Client: A glutamate on one helix of my target, a YlxR family protein from Cyanophyceae, meets both a tyrosine and an arginine of the starting nanobody.

Target: MKPQHRRCLSCRKVAPKNEFWRIVRVYPSRQIQLDQGMGRSAYLCPQASCLQAARQKNRLGRALKAPVPDAVYEQLLARLVHSV

Starting nanobody: DVQLVESGGGLVQAGGSLRVSCAASGRTSSLHYMGWFRQAPGKEREFVAAIHLFLDITYYADSVKGRFTISRDSAKNTVYLQMNSLKPEDTAVYYCAATREVGPGVRLSQEQYGYWGQGTQVTVSS

The predicted pose of the binder on its target:
């Protein structure tokens, strides 16, 4: 995989990392946050289908090895509504 | 436009159960939340439960957590409220509501809901 490329957790698309949302389990607090922070990370396409699939299959929780608060999913959905 | 029709209300003894349902019709594809509010005589209308139609995340008032369950069918056009361990203080008119709004606090705020049903009476006798 090319440097600075990542893979969507839901659809497996490979692209430069700036094309994705980044969800971070922050070291050392292990809190889940968006875009910024140091720690274990997962990436999603900014698309409704990828967000929904991640929610339905708990892909973020499994990838981050931590519970992901409902508020995280709500924040990501709000980005889609507002970006349109 | 969106139209909401409630059903399933009635009279039940304390400790009993009822299920109310809300069928949505019309331009439903852009609805984000559907939920239930209730109004007892002489009281303000209060939030009961809501479900996010896209994410299937559920929300409950503290007074009903563990007793009530909101759900929807796979078609997304009908929402159910299963009410268990009913108490006389649950007596109210139960209103179905829906909204196209998203954002913090929307799901709990009746002011953000633009579509309302006519209500269904639930009466819990002691």
């Amino acid at each position: 995989m090319k440097p600075q490329h990542r893979r969507c957790l839901s659809c497996r698309k490979v692209a430069p990392k700036n094309e994705f949302w980044r969800i971070v389990r922050v070291y050392p607090s292990r809190q889940i946050q968006l875009d910024q922070g140091m720690g274990r990370s997962a990436y999603l396409c900014p698309q409704a289908s990828c967000l929904q699939a991640a929610r339905q299959k708990n892909r973020l929780g499994r990838a981050l090895k931590a519970p992901v608060p409902d508020a995280v999913y709500e924040q990501l959905l709000a980005r889609l509504v507002h970006s349109v | 436009d969106v139209q909401l029709v409630e059903s399933g209300g009635g009279l039940v003894q304390a400790g009993g159960s009822l299920r109310v349902s809300c069928a949505a019709s019309g331009r439903t594809s852009s609805l984000h939340y559907m939920g239930w509010f209730r109004q007892a005589p002489g009281k303000e209308r209060e939030f009961v439960a809501a479900i996010h139609l896209f994410l299937d995340i559920t929300y409950y008032a503290d007074s009903v957590k563990g007793r009530f369950t909101i759900s929807r069918d796979s078609a997304k056009n009908t929402v159910y409220l299963q009410m268990n361990s009913l108490k006389p203080e649950d007596t109210a008119v139960y209103y179905c509501a829906a909204t196209r709004e998203v954002g913090p606090g929307v799901r709990l705020s009746q002011e953000q809901y633009g579509y309302w049903g006519q209500g269904t009476q639930v009466t819990v006798s002691s």

Consultant: That is target Glu74, paired with binder Tyr59 and Arg107. Nearby, the binder's CDR2 loop lies against the target's helices. Numbering is sequential along each chain. All structures and binding changes here are computed predictions, not observations.

Client: What do the binder edits phenylalanine 54 to histidine and isoleucine 57 to arginine together do to predicted affinity?

Consultant: They reduce it. In CDR2, Phe54 rests against target Ala48, Gln52 and Leu77, and Ile57 against target Arg55 and Asp70. The variant cannot be placed reliably. Losing two hydrophobic side chains may be why, but this pairing cannot separate their effects.

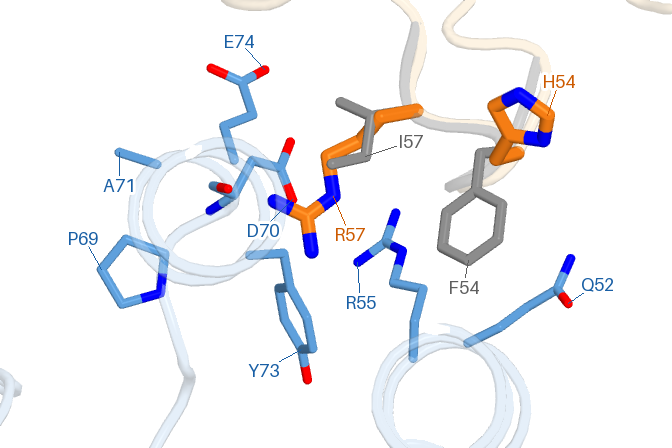
Phenylalanine 54 to histidine and isoleucine 57 to arginine, overlaid on the earlier pose, with old side chains gray, new ones orange, and target residues including Gln52, Arg55 and Asp70 blue. Only one of the repeated predictions is pictured each time, with dashes for its possible hydrogen bonds; the text counts only contacts that most of the models share.

Client: Is the target expected to be bound less tightly after leucine 55 to tyrosine?

Consultant: Yes, less tightly. Binder Leu55 nestles among target Arg55, Tyr73, Glu74 and Leu77, with a backbone hydrogen bond to that arginine. Tyrosine leaves the pose uncertain, perhaps because its ring is too large.

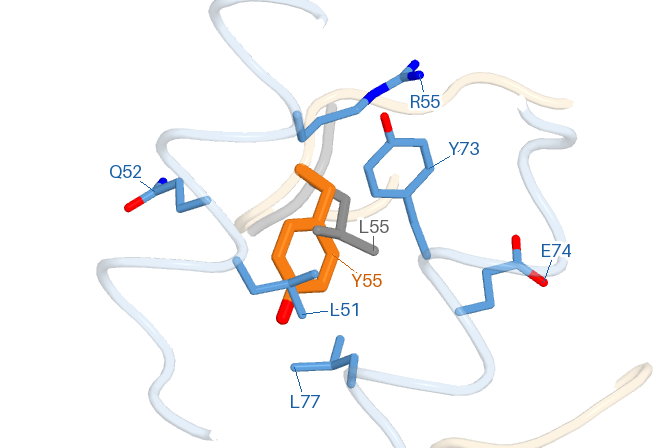
Leucine 55 to tyrosine, overlaid on the earlier pose, near target Arg55, Tyr73 and Leu77.

Client: Does phenylalanine 54 to histidine alone make the modelled association less stable?

Consultant: Yes, less stable. Phenylalanine's packing and backbone hydrogen bond to target Gln52 give way to an uncertain pose. Histidine is probably too polar beside target Ala48 and Leu77.

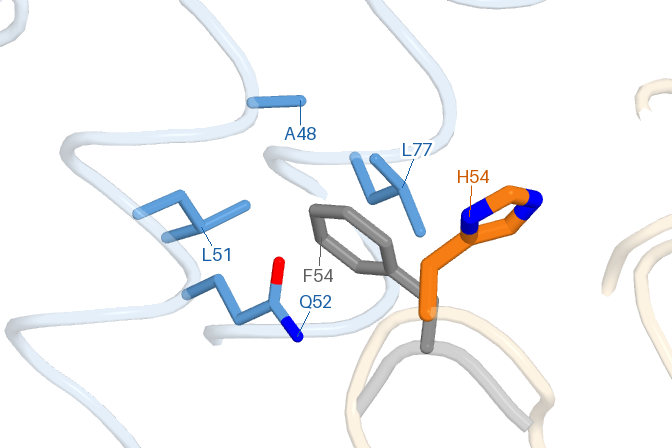
Phenylalanine 54 to histidine, beside target Ala48, Gln52 and Leu77.

Client: Against the reference, our best design so far, does phenylalanine 54 to leucine improve predicted binding?

Consultant: No, it is on a par. Leucine loses target Ala48 but keeps Gln52, Leu77 and the backbone bond, so a ring seems unnecessary. The starting design remains the reference.

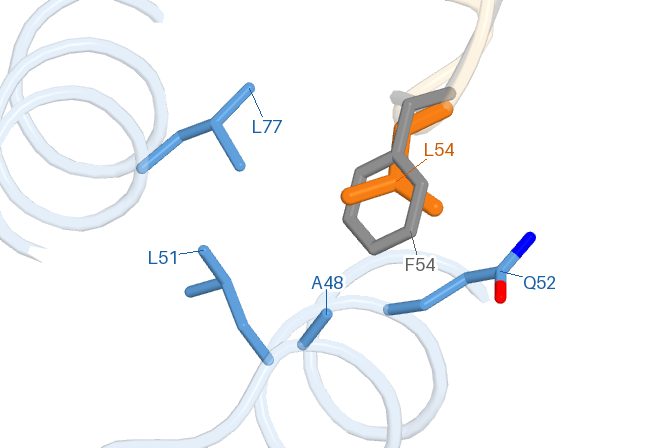
Phenylalanine 54 to leucine, beside target Ala48, Gln52 and Leu77.

Client: What does isoleucine 57 to alanine do to computed affinity?

Consultant: It reduces it, and no dependable pose emerges. A lone methyl group probably cannot cover target Arg55 and Asp70 as isoleucine does.

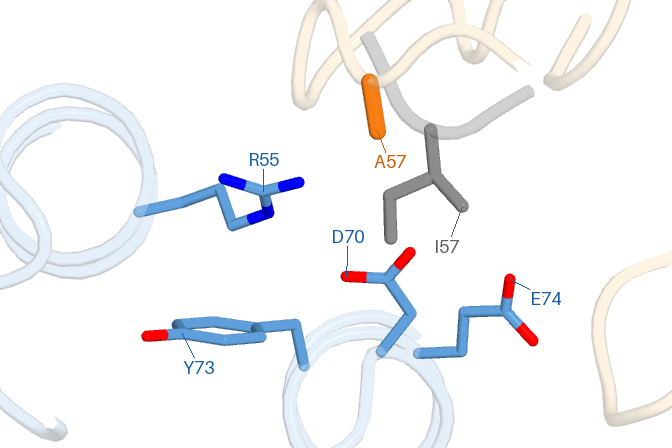
Isoleucine 57 to alanine, near target Arg55 and Asp70.

Client: Is the target predicted to be held less tightly after histidine 52 to valine?

Consultant: No, more tightly. His52 in CDR2 leans on target Leu77, whereas valine only grazes it and Glu74. However, binder Tyr33 gains a hydrogen bond to target Glu74, and binder Tyr59 reaches target Asp70. The smaller residue may let its neighbours settle closer. This variant becomes the reference.

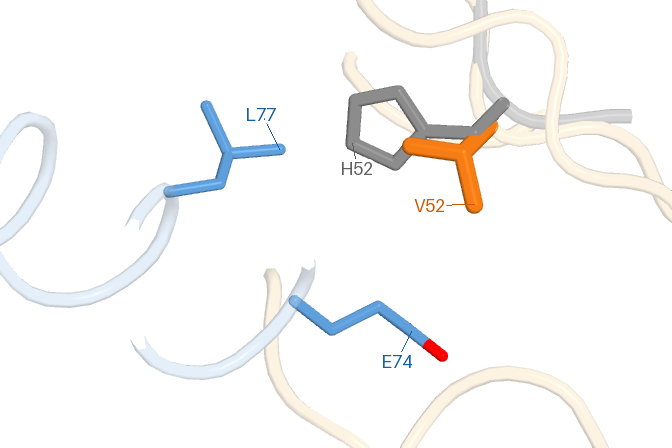
Histidine 52 to valine, near target Glu74 and Leu77.

Client: Does proline 104 to alanine destabilize the modelled complex?

Consultant: No, stability is about the same. This CDR3 position gives up target Glu74 and Gln75, and binder Tyr59 leaves target Asp70, so those contacts appear dispensable. The reference keeps proline.

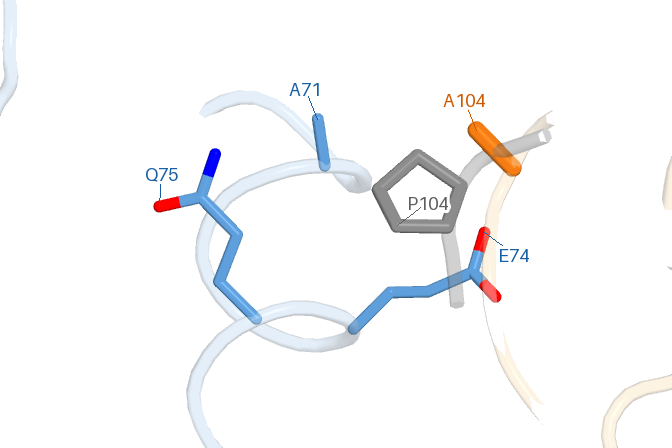
Proline 104 to alanine, near target Ala71, Glu74 and Gln75.

Client: Does arginine 100 to glutamate with leucine 108 to serine improve predicted binding over the reference?

Consultant: Yes, it improves, and both edits carry forward. Neither CDR3 position touches the target consistently, before or after, so contacts do not explain the gain, and neither edit can take sole credit.

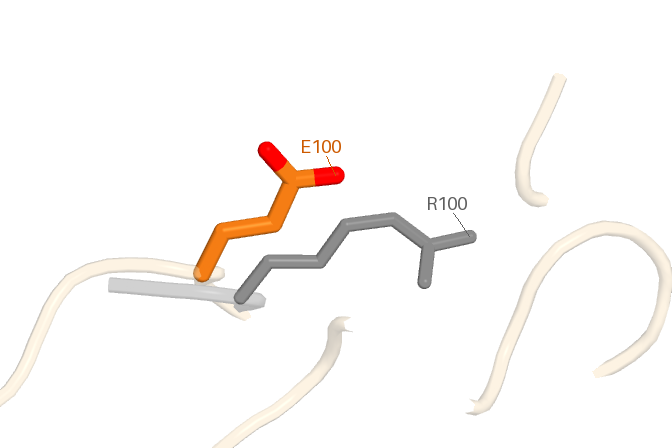
Arginine 100 to glutamate, with no target residue close enough to draw.

Client: What does glycine 103 to glutamate do to expected affinity?

Consultant: It reduces it. This CDR3 position goes from brushing target Glu74 to brushing target His82. Binder Ile57, Tyr59 and Pro104 lose their packing against target Tyr73, Asp70 and Ala71, respectively. The loop may need glycine's flexibility.

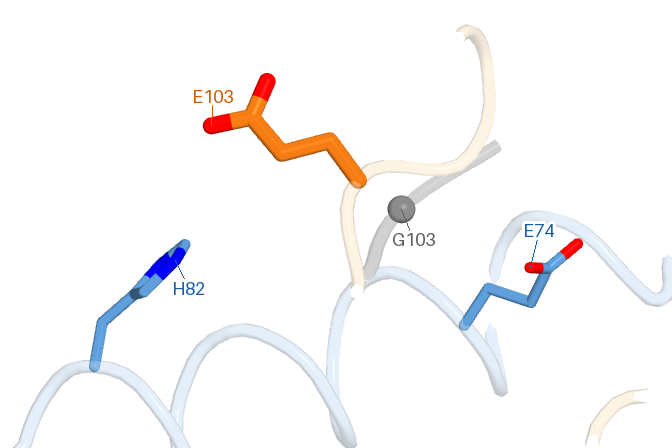
Glycine 103 to glutamate, with target Glu74 and His82.

Client: Is the modelled grip looser after tyrosine 33 to tryptophan plus valine 52 to phenylalanine?

Consultant: Yes, far looser. In the reference, Tyr33 of CDR1 hydrogen-bonds to target Glu74, and binder Val52 now sits against it too. The variant has no trustworthy placement. Two enlarged side chains may crowd that glutamate, though their shares are unknown.

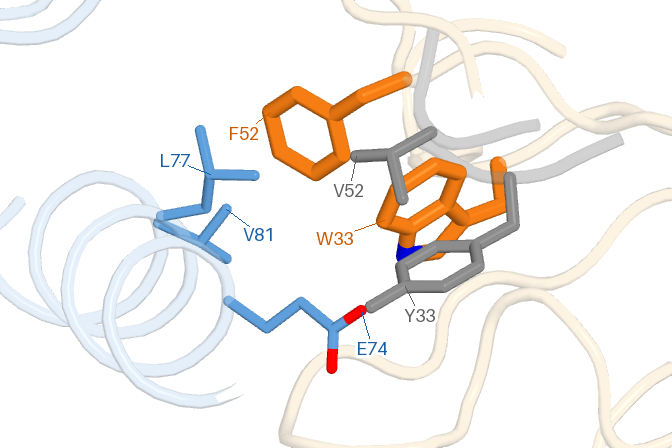
Tyrosine 33 to tryptophan and valine 52 to phenylalanine, near target Glu74, Leu77 and Val81.

Client: Does tyrosine 33 to phenylalanine make the predicted association less stable?

Consultant: Yes, less stable. Without its hydroxyl, the ring cannot hydrogen-bond to target Glu74 and hardly meets it. Binder Val52, Ile57 and Tyr59 also lose some packing, suggesting that the bond helps seat CDR2.

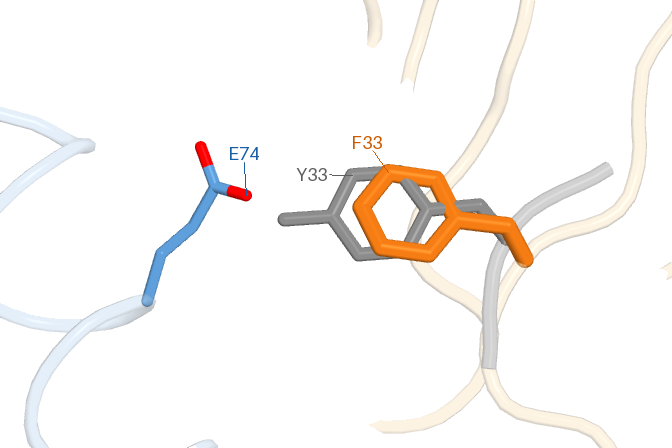
Tyrosine 33 to phenylalanine, beside target Glu74.

Client: On the present reference, does phenylalanine 54 to leucine improve computed binding?

Consultant: Yes, it improves, making this the new reference. Leucine now retains target Ala48 along with Gln52 and Leu77. Binder Leu55 regains its backbone bond to target Arg55, which had lapsed, although binder Val52, Ile57 and Tyr59 shed some packing. The same edit is neutral in the starting design, so its value seems to depend on the intervening edits.

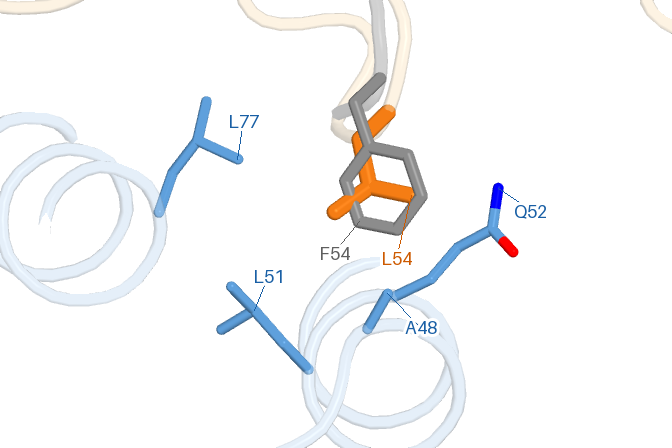
Phenylalanine 54 to leucine, among target Ala48, Leu51, Gln52 and Leu77.

Client: What does arginine 107 to histidine do to predicted affinity?

Consultant: It leaves it about the same. The CDR3 salt bridge to target Glu74 disappears, and histidine finds no lasting partner. Perhaps that charge pair only just repays the cost of shedding water. The reference keeps arginine.

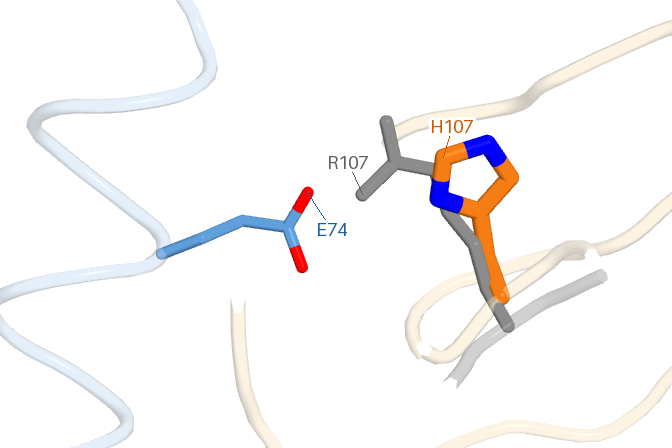
Arginine 107 to histidine, near target Glu74.

Client: Is the target expected to be bound less tightly after serine 109 to arginine?

Consultant: No, about equally tightly. Neither side chain at this CDR3 position engages the target steadily, and serine stays.

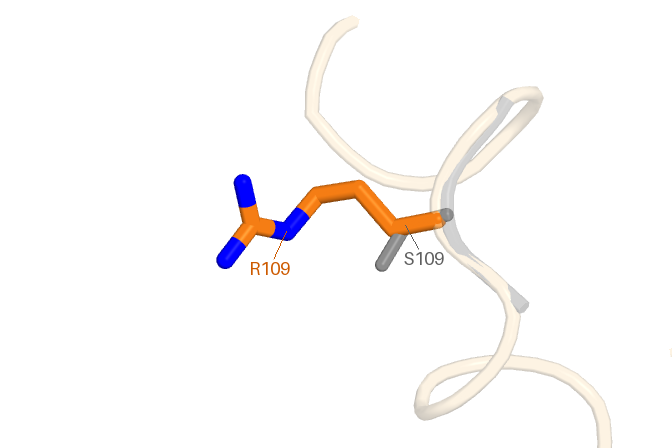
Serine 109 to arginine, with no target residue near enough to show.

Client: Does leucine 55 to phenylalanine make the computed association less stable?

Consultant: Yes, less stable. Both residues contact target Leu51, Arg55, Tyr73 and Leu77, and binder Leu54 even gains target Leu51, but the backbone bond to target Arg55 is lost. As with tyrosine, a ring may be too bulky for the loop to seat properly.

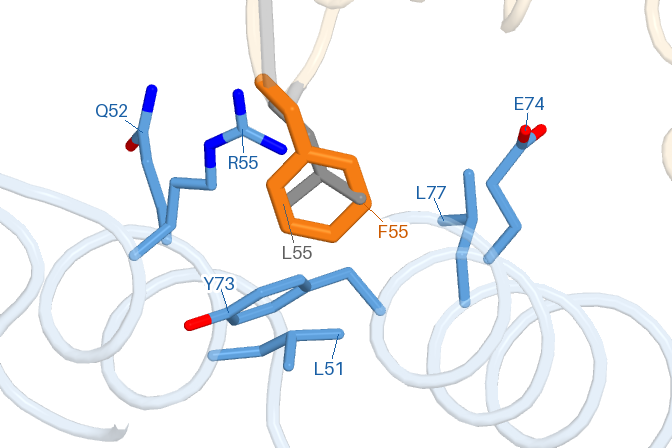
Leucine 55 to phenylalanine, among target Leu51, Arg55, Tyr73 and Leu77.

Client: Compared with the reference, does isoleucine 57 to phenylalanine improve predicted binding?

Consultant: No, it declines sharply. The ring keeps target Arg55 and Asp70 and adds Tyr73 and Glu74, yet binder Leu55 loses its backbone bond. The extra bulk may displace the loop.

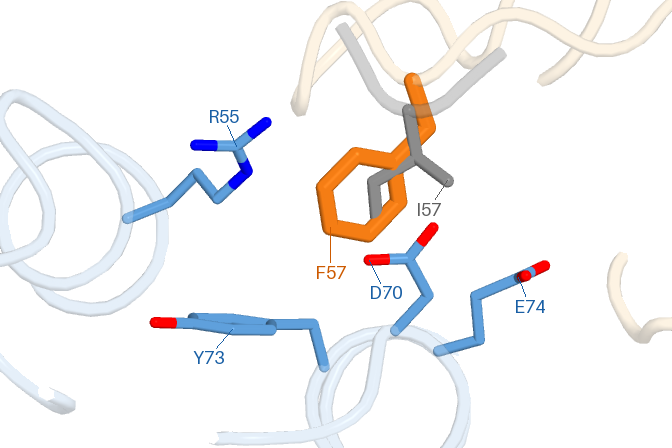
Isoleucine 57 to phenylalanine, near target Arg55, Asp70, Tyr73 and Glu74.

Client: What does isoleucine 57 to tyrosine do to modelled affinity?

Consultant: It reduces it greatly. Tyrosine adds hydrogen bonds to target Arg55 and Asp70 and reaches Tyr73, but binder Leu55 again loses its backbone bond. New contacts apparently cannot make up for a poor fit.

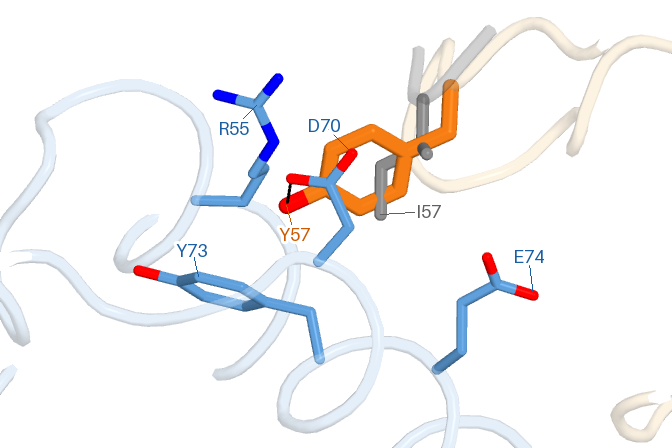
Isoleucine 57 to tyrosine, near target Arg55, Asp70 and Tyr73.

Client: Is the target predicted to be held less tightly after tyrosine 33 to asparagine?

Consultant: Yes, less tightly. The hydrogen bond to target Glu74 goes, even as binder Pro104 gains contact there. Asparagine can donate such a bond but is probably too short to reach.

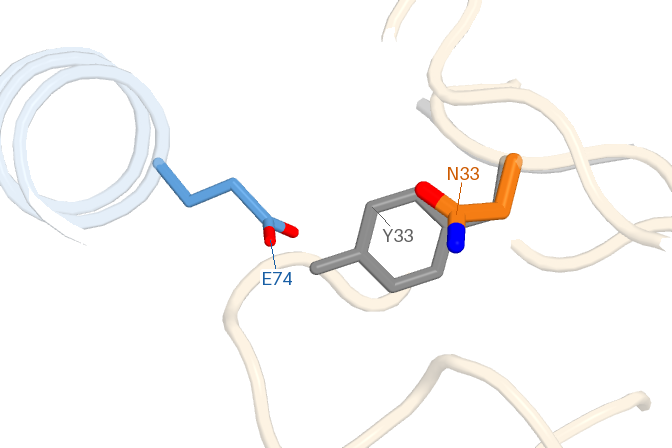
Tyrosine 33 to asparagine, with target Glu74.

Client: Which design comes out best overall?

Consultant: The one carrying histidine 52 to valine, phenylalanine 54 to leucine, arginine 100 to glutamate and leucine 108 to serine. It is predicted to bind far better than the start, with a confidently modelled interface.

Its sequence: DVQLVESGGGLVQAGGSLRVSCAASGRTSSLHYMGWFRQAPGKEREFVAAIVLLLDITYYADSVKGRFTISRDSAKNTVYLQMNSLKPEDTAVYYCAATEEVGPGVRSSQEQYGYWGQGTQVTVSS

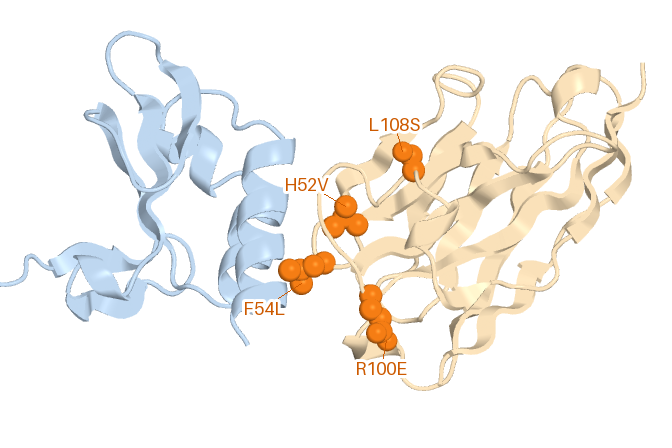
The whole final complex, with the target pale blue, the binder pale orange and side chains that differ from the start as orange spheres.

Client: So what does this target want from a binder?

Consultant: The predictions favor medium-sized aliphatic side chains in CDR2: Leu54 against target Ala48, Gln52 and Leu77; Leu55 among target Leu51, Arg55, Tyr73 and Leu77; and Ile57 over target Arg55 and Asp70. Backbone hydrogen bonds to target Gln52 and Arg55 accompany that packing.

At target Glu74, they favor a long hydrogen-bond donor, binder Tyr33, with a small Val52 nearby. Binder Tyr59 also bonds to that glutamate, and binder His32 and Val102 cover target Val81, though no variant tests those positions. The binder's Arg107 salt bridge looks optional, while its Glu100 and Ser108 are favored as a pair without clear cause.

In the binder, the predictions argue against aromatic rings at 55 or 57, alanine at 57, histidine at 54, glutamate at 103 and replacing Tyr33. Preserving the loop's backbone bond to target Arg55 appears to matter more than adding contacts.